Target: antitoxin Xre/MbcA/ParS-like toxin-binding domain-containing protein from Deinococcus.

Target sequence: MTRGTSSIPATRLAANLHLLATVGLTTAQQVQLLGLDARAVRLALRTGLPLPVSPEQQQRIRSSVEIAQAVHVLYNRYPERWFTRENNRPPFDGQTPLAYVLAGGTAALVATHRSLLADLNGLFSTSLESRALAGSLPQPDIEVDASL

Starting nanobody, numbered sequentially: EVQLVESGGGLVQPGGSLRLSCAASGFTFDLYFMSWVRQAPGKGLEWVATISLYSSFMYYVDSVKGRFTISRDNAKKSLYLQMNSLRAEDTAVYYCARIDPGDPSNILGLPLGHRGQGTLVTVSS

The two are predicted to dock like this:
Amino acid sequence: MTRGTSSIPATRLAANLHLLATVGLTTAQQVQLLGLDARAVRLALRTGLPLPVSPEQQQRIRSSVEIAQAVHVLYNRYPERWFTRENNRPPFDGQTPLAYVLAGGTAALVATHRSLLADLNGLFSTSLESRALAGSLPQPDIEVDASL
Amino acid sequence: EVQLVESGGGLVQPGGSLRLSCAASGFTFDLYFMSWVRQAPGKGLEWVATISLYSSFMYYVDSVKGRFTISRDNAKKSLYLQMNSLRAEDTAVYYCARIDPGDPSNILGLPLGHRGQGTLVTVSS
């Protein structure tokens, strides 16, 4: 791994934080989840200057935005609730996903991401009727024949 | 303004290959799952494939597994579909689609949000 720092453009940072807000995270929780300094984030957003990020921070950003999009796909009626509901499934084992990832840092984000990818695989591998029963209530005229 | 522009469709014989491209603009491309969906003549929309932000998840409808490959180039803001071993039943208008947060069709893999105008693929014997 290259040891140099990279940077994230302020507009991309703002878009990433907005996505995390849509899944119910407060500004403080967003910054904590990404392992970013709150003052540095506010300065970057105010000035429009790029924010330097470490390789670990970049990994947390990438995992977190993929988690958020997976939540929107899997829990599209109330995506803002998923992080703050107690979840009995591994790896959460009764914790909220938010408490789990804040306590466990990057490794917990990777495990959470893998859990949601497994759920996406299950969603897309089921029949249309099974997917409709397992998720939200889609409009009937939007049905997909995922395979015959 | 979000724009998705598909290209690469055409007439091809069974067993042939085509590569579809989709040029994206007006949004932060690498923040979105992207999909290909298709609509055969006289039929409803069918989800074909979905790819995650950084290509860590790629999934296909069973009828195209092993024949189609979804890919993306985030630097070029482009989505691709390599289609091999084409069959008559693959004849359709193919749409590049962005999976929008909160879209209720997302659980079907059928994003109702932003789609391009489509590119026609005709597989004719």
């Amino acid at each position: 791994m290259t040891r140099g720092t990279s940077s994230i453009p302020a507009t991309r940072l703002a878009a990433n934080l907005h996505l995390l807000a849509t899944v119910g995270l407060t500004t403080a929780q967003q910054v904590q989840l990404l392992g970013l300094d709150a003052r540095a984030v506010r300065l970057a957003l105010r000035t429009g200057l790029p924010l330097p990020v470490s390789p670990e921070q970049q990994q947390r950003i990438r995992s977190s935005v993929e988690i958020a999009q997976a939540v929107h796909v899997l829990y599209n009626r109330y995506p803002e609730r998923w992080f703050t509901r107690e979840n009995n499934r591994p790896p959460f084992d009764g914790q909220t996903p938010l408490a789990y990832v804040l306590a466990g840092g990057t490794a917990a984000l990777v495990a959470t991401h893998r859990s949601l990818l497994a759920d996406l695989n299950g969603l897309f591998s089921t029949s249309l009727e099974s997917r409709a029963l397992a998720g939200s209530l889609p409009q009937p005229d939007i049905e997909v024949d995922a395979s015959l | 303004e979000v724009q998705l522009v598909e290209s690469g469709g055409g007439l091809v014989q069974p067993g042939g290959s085509l590569r579809l491209s989709c040029a994206a603009s007006g949004f932060t491309f690498d923040l979105y799952f992207m999909s290909w969906v298709r609509q055969a003549p006289g039929k409803g929309l069918e989800w074909v494939a979905t790819i995650s932000l950084y290509s860590s998840f790629m999934y296909y409808v069973d009828s195209v597994k092993g024949r189609f490959t979804i890919s993306r180039d985030n630097a070029k803001k482009s989505l691709y579909l390599q289609m091999n071993s084409l069959r008559a039943e693959d004849t359709a208008v193919y749409y590049c689609a962005r999976i929008d947060p909160g879209d209720p069709s997302n659980i079907l893999g059928l994003p109702l949000g932003h789609r391009g105008q489509g590119t026609l693929v005709t597989v004719s014997s």

All structures and binding effects here are computed predictions, which only experiments could confirm.

## Variant 1

Q: What do the nanobody mutations Y32→N in CDR1 and Y54→D and Y59→P in CDR2 do?

A: Predicted binding is about unchanged, so the start remains the parent sequence. D54 loses tyrosine's packing against target R62 and E66 and puts a negative charge near that glutamate. P59 keeps target F124 but loses N121. Binder F33 gains target V73, though the contacts do not fully explain why the losses are tolerated.

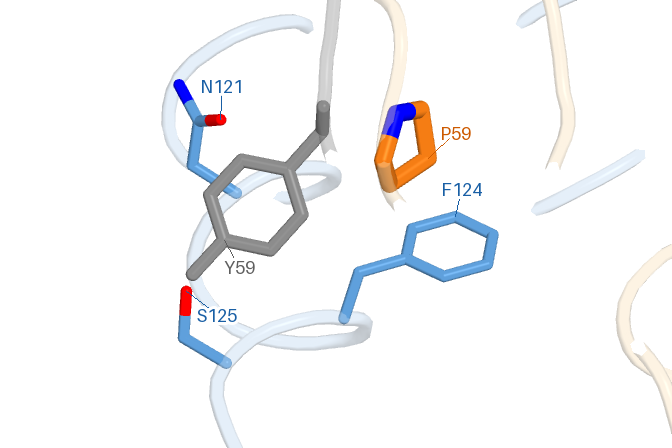
Y59→P near target N121, F124 and S125, with the old side chain gray, the new one orange and target residues blue. Here and below, any dashes link polar atoms that lie close in one sampled model; the text counts only contacts that most of the models share.

## Variant 2

Q: How does Y54→F fare with I99→V and I107→G in CDR3?

A: It comes out ahead in the prediction and becomes the parent sequence. F54 retains target R62 and E66 and adds V65. As the pose shifts, V99 settles against target V73 and F124, while G107 makes only glancing contacts. The added hydrophobic packing may help, but no mutation is isolated.

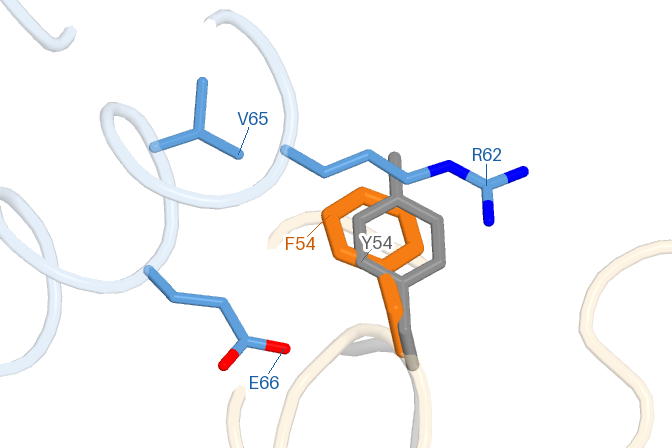
Y54→F beside target R62, V65 and E66.

## Variant 3

Q: What follows from L31→V and F33→Y in CDR1, plus S105→R in CDR3?

A: They are predicted to weaken binding greatly and are dropped. V31 keeps the backbone hydrogen bond to target Q69, and R105 has no stable partner. Y33 gains hydrogen bonds to target H113 and the E66 backbone but loses L120. Burying a hydroxyl among these leucines may cost more than its bonds return.

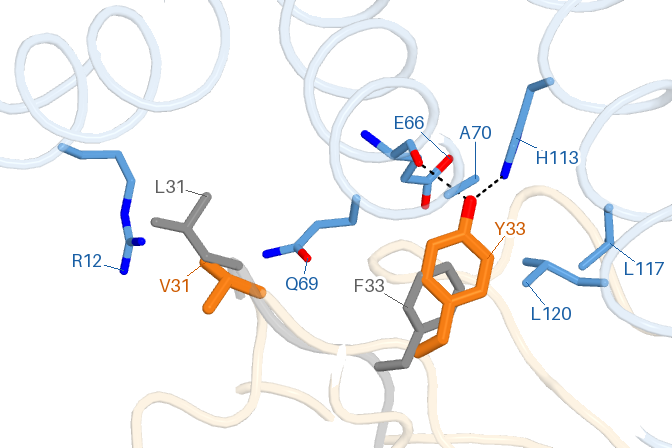
F33→Y and L31→V, with target E66, Q69, H113, L117 and L120.

## Variant 4

Q: What about T50→Y and S56→T in CDR2, with N106→A in CDR3?

A: This is a much poorer predicted binder, so the parent sequence stands. Y50 meets target F124 as threonine does, T56 hydrogen-bonds to target E66, and A106 loses a backbone hydrogen bond to target Q139. The bulky tyrosine might displace the binder, but the contacts give no clear cause.

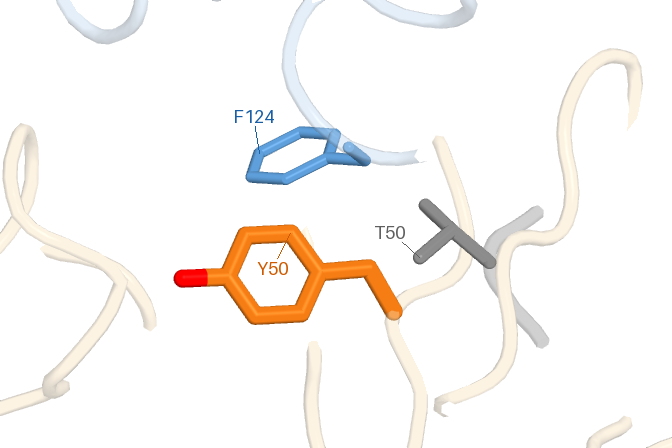
T50→Y next to target F124.

## Variant 5

Q: How does CDR3 respond to V99→I, N106→D and G107→I?

A: The prediction is roughly level, and the parent sequence is kept. I99 loses its packing against target V73 and F124, which I107 only brushes, and D106 loses the bond to target Q139. Elsewhere, hydrogen bonds to target E66 disappear, perhaps offset by new hydrophobic contacts from binder L31, F33 and F57.

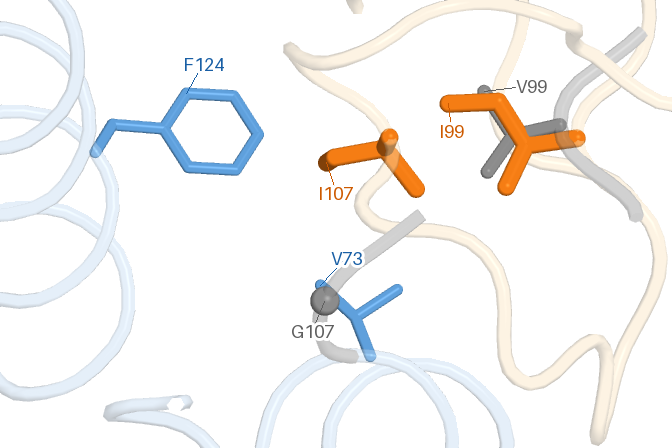
G107→I and V99→I near target V73 and F124, with the old binder overlaid on the new pose.

## Variant 6

Q: What is the effect of S105→R, N106→S and G107→R, all in CDR3?

A: They are predicted to strengthen binding, giving a new parent sequence. R107 lies against target N76, R105 grazes target P140, and S106 gives up the bond to target Q139. Contacts elsewhere change as in variant 5, which suggests that the advantage comes from this loop.

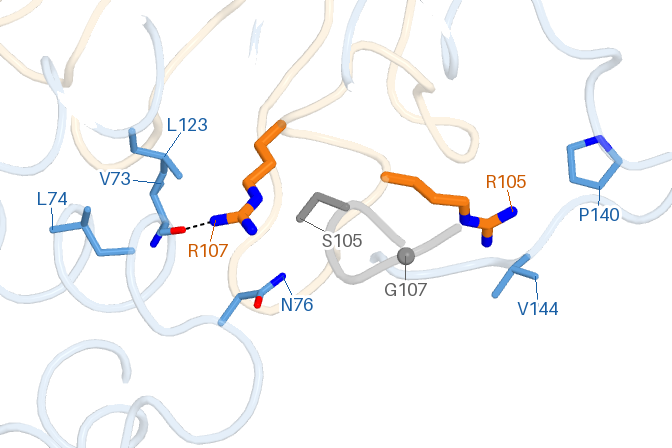
G107→R and S105→R near target V73, N76 and P140, with the old binder overlaid on the new pose.

## Variant 7

Q: What happens when F54→Y, V99→I and R107→I restore the starting residues at these positions?

A: The result is a better predicted binder and becomes the parent sequence, still carrying R105 and S106. Y54 trades packing against target V65 for a backbone hydrogen bond to E66. Position 99 stays unengaged, and I107 loses target N76. Binder S52 and S56 gain hydrogen bonds to target E66 and H113 respectively, so CDR2 may be better seated.

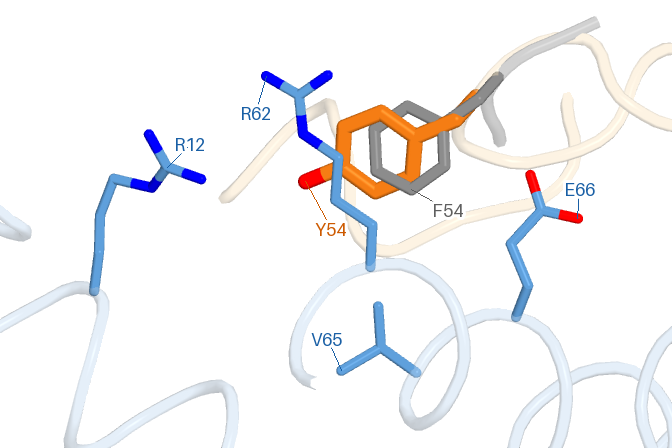
F54→Y beside target R62, V65 and E66.

## Variant 8

Q: How do S52→T in CDR2 and D103→E and L108→M in CDR3 compare?

A: They come out behind in the prediction and are not kept. T52 preserves the hydrogen bond to target E66, and E103 loses only a faint contact with target N76. M108 merely skims target R131, whereas leucine rests against both S127 and R131. That loss may contribute, along with lost hydrogen bonds to target Q69 and H113.

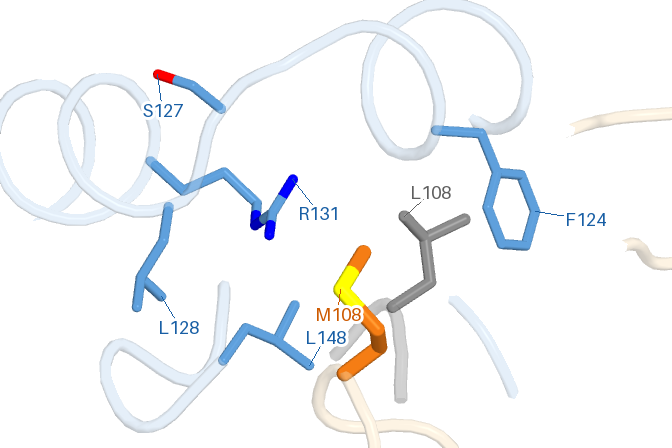
L108→M near target S127, L128 and R131.

## Variant 9

Q: What does F57→D in CDR2 do alongside R105→Y and L110→I in CDR3?

A: The set is predicted to weaken binding sharply and is discarded. F57 covers target L117, L120, N121 and F124, while D57 reaches only L117. Positions 105 and 110 have little contact before or after, so a small, charged side chain on this largely hydrophobic patch is the likeliest cause.

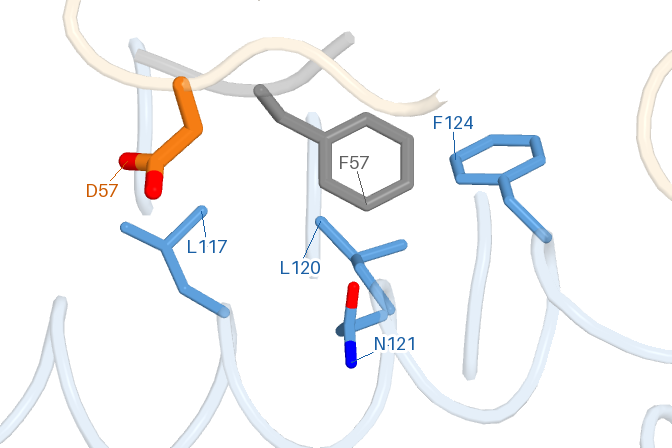
F57→D facing target L117, L120, N121 and F124.

## Variant 10

Q: Where do Y59→H, S106→W and L108→F leave the design?

A: Predicted binding is about the same, and the parent sequence stays. H59 keeps target F124 and hydrogen-bonds to N121, but loses S125 and L128. F108 exchanges leucine's packing for a backbone hydrogen bond to target R131, and W106 finds no lasting partner. The new polar bonds may balance the lost packing.

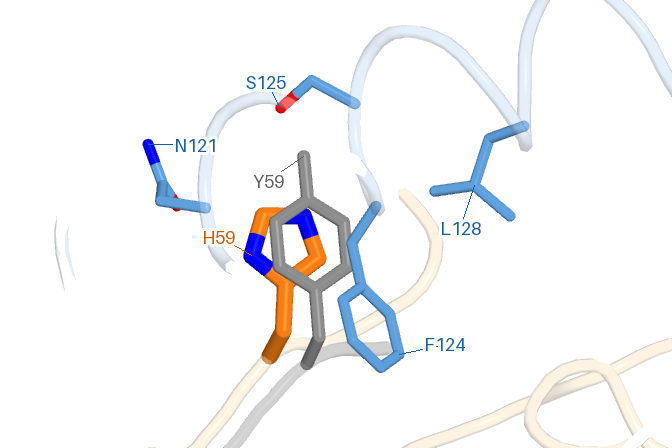
Y59→H with target N121, F124, S125 and L128.

## Variant 11

Q: What results from S52→R, Y59→W and D103→Q?

A: This variant falls far behind in the prediction and is set aside. R52 forms a salt bridge with target E66, W59 reaches target L117 and L120, and Q103 remains peripheral. However, binder Y54 loses its hold on E66, and binder L53 loses target Q69. The larger side chains may gain their contacts by dislodging their neighbors.

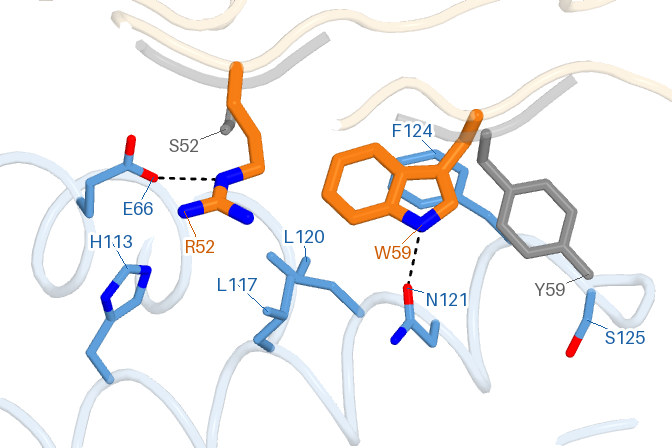
Y59→W and S52→R among target E66, L117, L120, N121 and F124.

## Variant 12

Q: How do L53→H and F57→Y in CDR2 fare with L112→S in CDR3?

A: They give a far poorer predicted binder and are not carried forward. In the parent sequence, L53 fits against target V65, E66 and Q69, F57 covers the patch around target L120, and L112 has no stable target contact. Added polarity may disturb that packing, but the variant's pose is too uncertain to interpret.

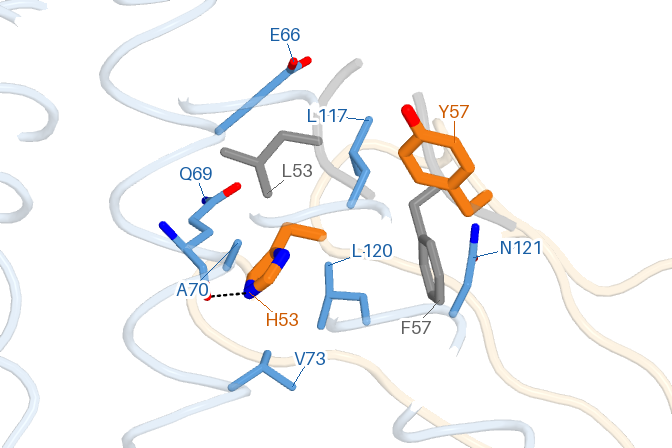
F57→Y and L53→H, with target E66, Q69, L117 and L120.

## Variant 13

Q: What if L31→V and F33→Y are combined with Y54→F?

A: Binding is predicted to weaken greatly, so the parent sequence holds. The shorter V31 loses target A15, N16 and V65. Y33 again hydrogen-bonds to target H113 and the E66 backbone, now keeping L120 but losing V73. F54 retains tyrosine's contacts. Together with variant 3, this implicates the CDR1 pair without separating its members.

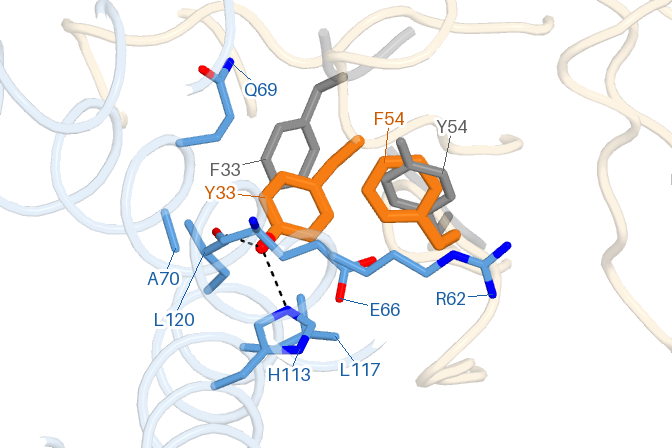
F33→Y and Y54→F near target R62, E66, Q69 and H113.

## Variant 14

Q: What comes of S55→K and F57→M in CDR2, with L108→Y?

A: The variant comes out far behind in the prediction and is dropped. It replaces a serine at the fringe of target E66, the ring against target L117 and F124, and the leucine against target S127 and R131. No reliable pose emerges, so lost packing is only a plausible explanation.

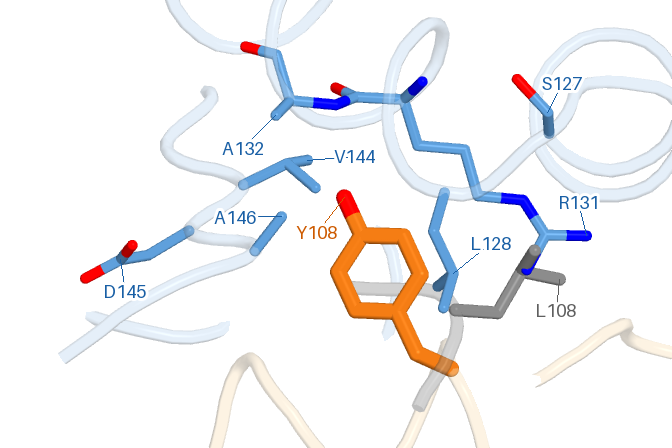
L108→Y with target S127, L128 and R131.

## Variant 15

Q: How does Y54→F behave with S106→D and P111→G in CDR3?

A: This is a poorer predicted binder, leaving the parent sequence in place. F54 gains target V65 but loses the backbone bond to E66, and binder S52 and S56 also lose hydrogen bonds. F54 keeps that backbone bond in variant 2, so context seems to matter. Neither CDR3 position engages the target, though glycine could loosen the loop.

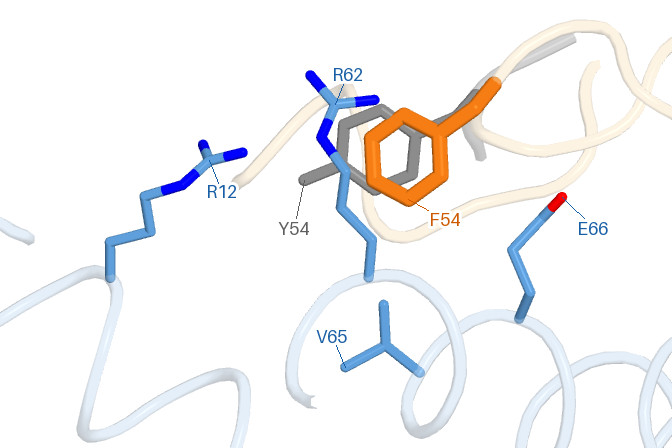
Y54→F among target R12, R62, V65 and E66.

## Variant 16

Q: What do the adjacent mutations S106→N, I107→T and L108→Y do?

A: They are predicted to weaken binding substantially and are not adopted. N106 and T107 make no persistent contact. Y108 lies against target L123 and S127, with a backbone hydrogen bond replacing leucine's packing at target R131. These modest changes do not explain so large a drop.

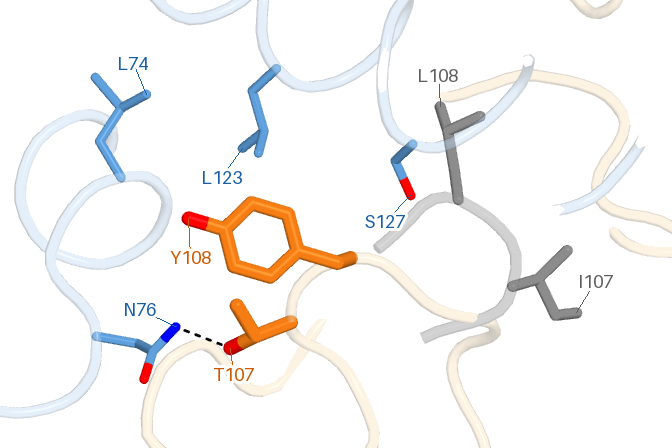
L108→Y and I107→T near target N76, L123 and S127, with the old binder overlaid on the new pose.

## Variant 17

Q: What happens with the smaller side chains of Y54→L, D103→G and L108→V?

A: They make a much poorer predicted binder, and the parent sequence remains. L54 preserves tyrosine's contacts, and G103 adds a backbone hydrogen bond to target N76. V108 loses target S127 and R131, perhaps because it is too short. Binder S56 also loses target H113, and binder Y59 loses target L128.

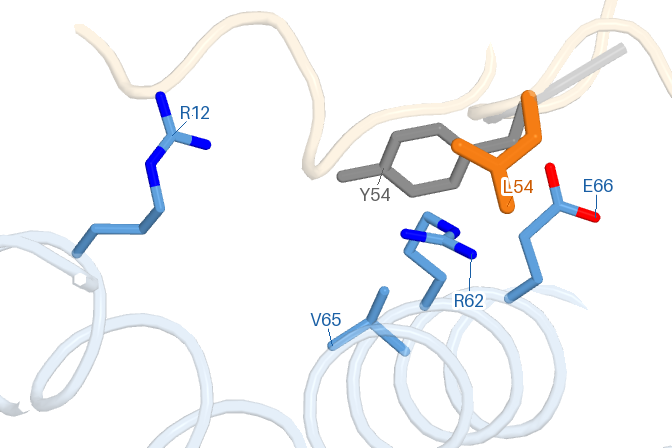
Y54→L beside target R62, V65 and E66.

## Variant 18

Q: How do S56→T, S106→D and L108→H rank?

A: They land far behind in the prediction and are not kept. T56 holds its hydrogen bond to target E66 but loses H113, and D106 stays unengaged. The more polar H108 loses leucine's packing against target S127 and R131. Either loss could contribute.

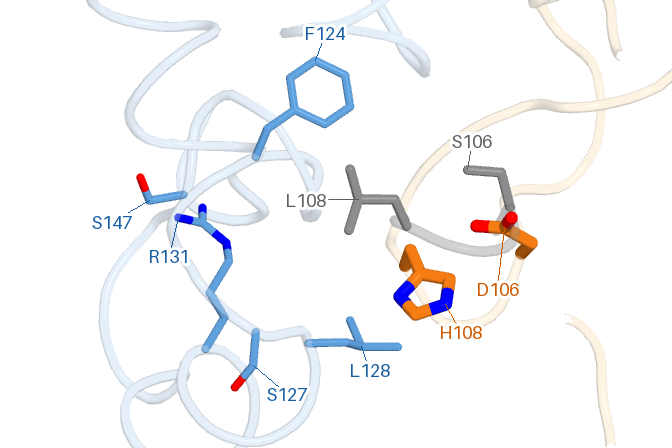
L108→H and S106→D near target S127, L128 and R131.

## What the predictions favor

The best design is variant 7: EVQLVESGGGLVQPGGSLRLSCAASGFTFDLYFMSWVRQAPGKGLEWVATISLYSSFMYYVDSVKGRFTISRDNAKKSLYLQMNSLRAEDTAVYYCARIDPGDPRSILGLPLGHRGQGTLVTVSS

It is a far better predicted binder than the start, yet differs only by S105→R and N106→S. Neither residue contacts the target steadily, so the pair may act indirectly, through the shape of CDR3. In this model, binder L108 packs against target S127 and R131, and binder W47 and Y59 reach target L128.

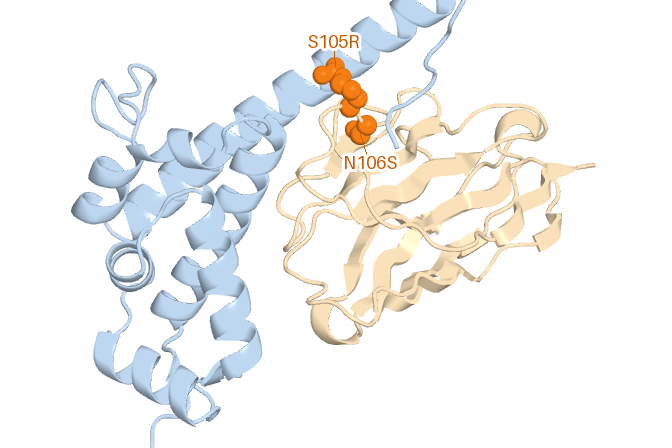
The final complex, with the target pale blue, the binder pale orange and the side chains at S105→R and N106→S as orange spheres.

The predictions favor hydrophobic cover for the target's helices. Binder F57, Y59 and T50, with framework W47, surround target F124, while binder L31, F33 and L53 gather around target Q69. Leucine is favored at binder 108, where only phenylalanine appears in a variant that keeps level.

The favored polar contacts are a salt bridge from binder D30 to target R12 and hydrogen bonds to target E66 from the binder's small S52 and S56 and the backbone of L53 and Y54. Binder positions 54 and 59 tolerate some variety.

The predictions disfavor variants that replace F57, put bulky residues at 50 or 52, or pair V31 with Y33, even when new hydrogen bonds or a salt bridge form. Because the mutations come in groups, each of these preferences remains an inference.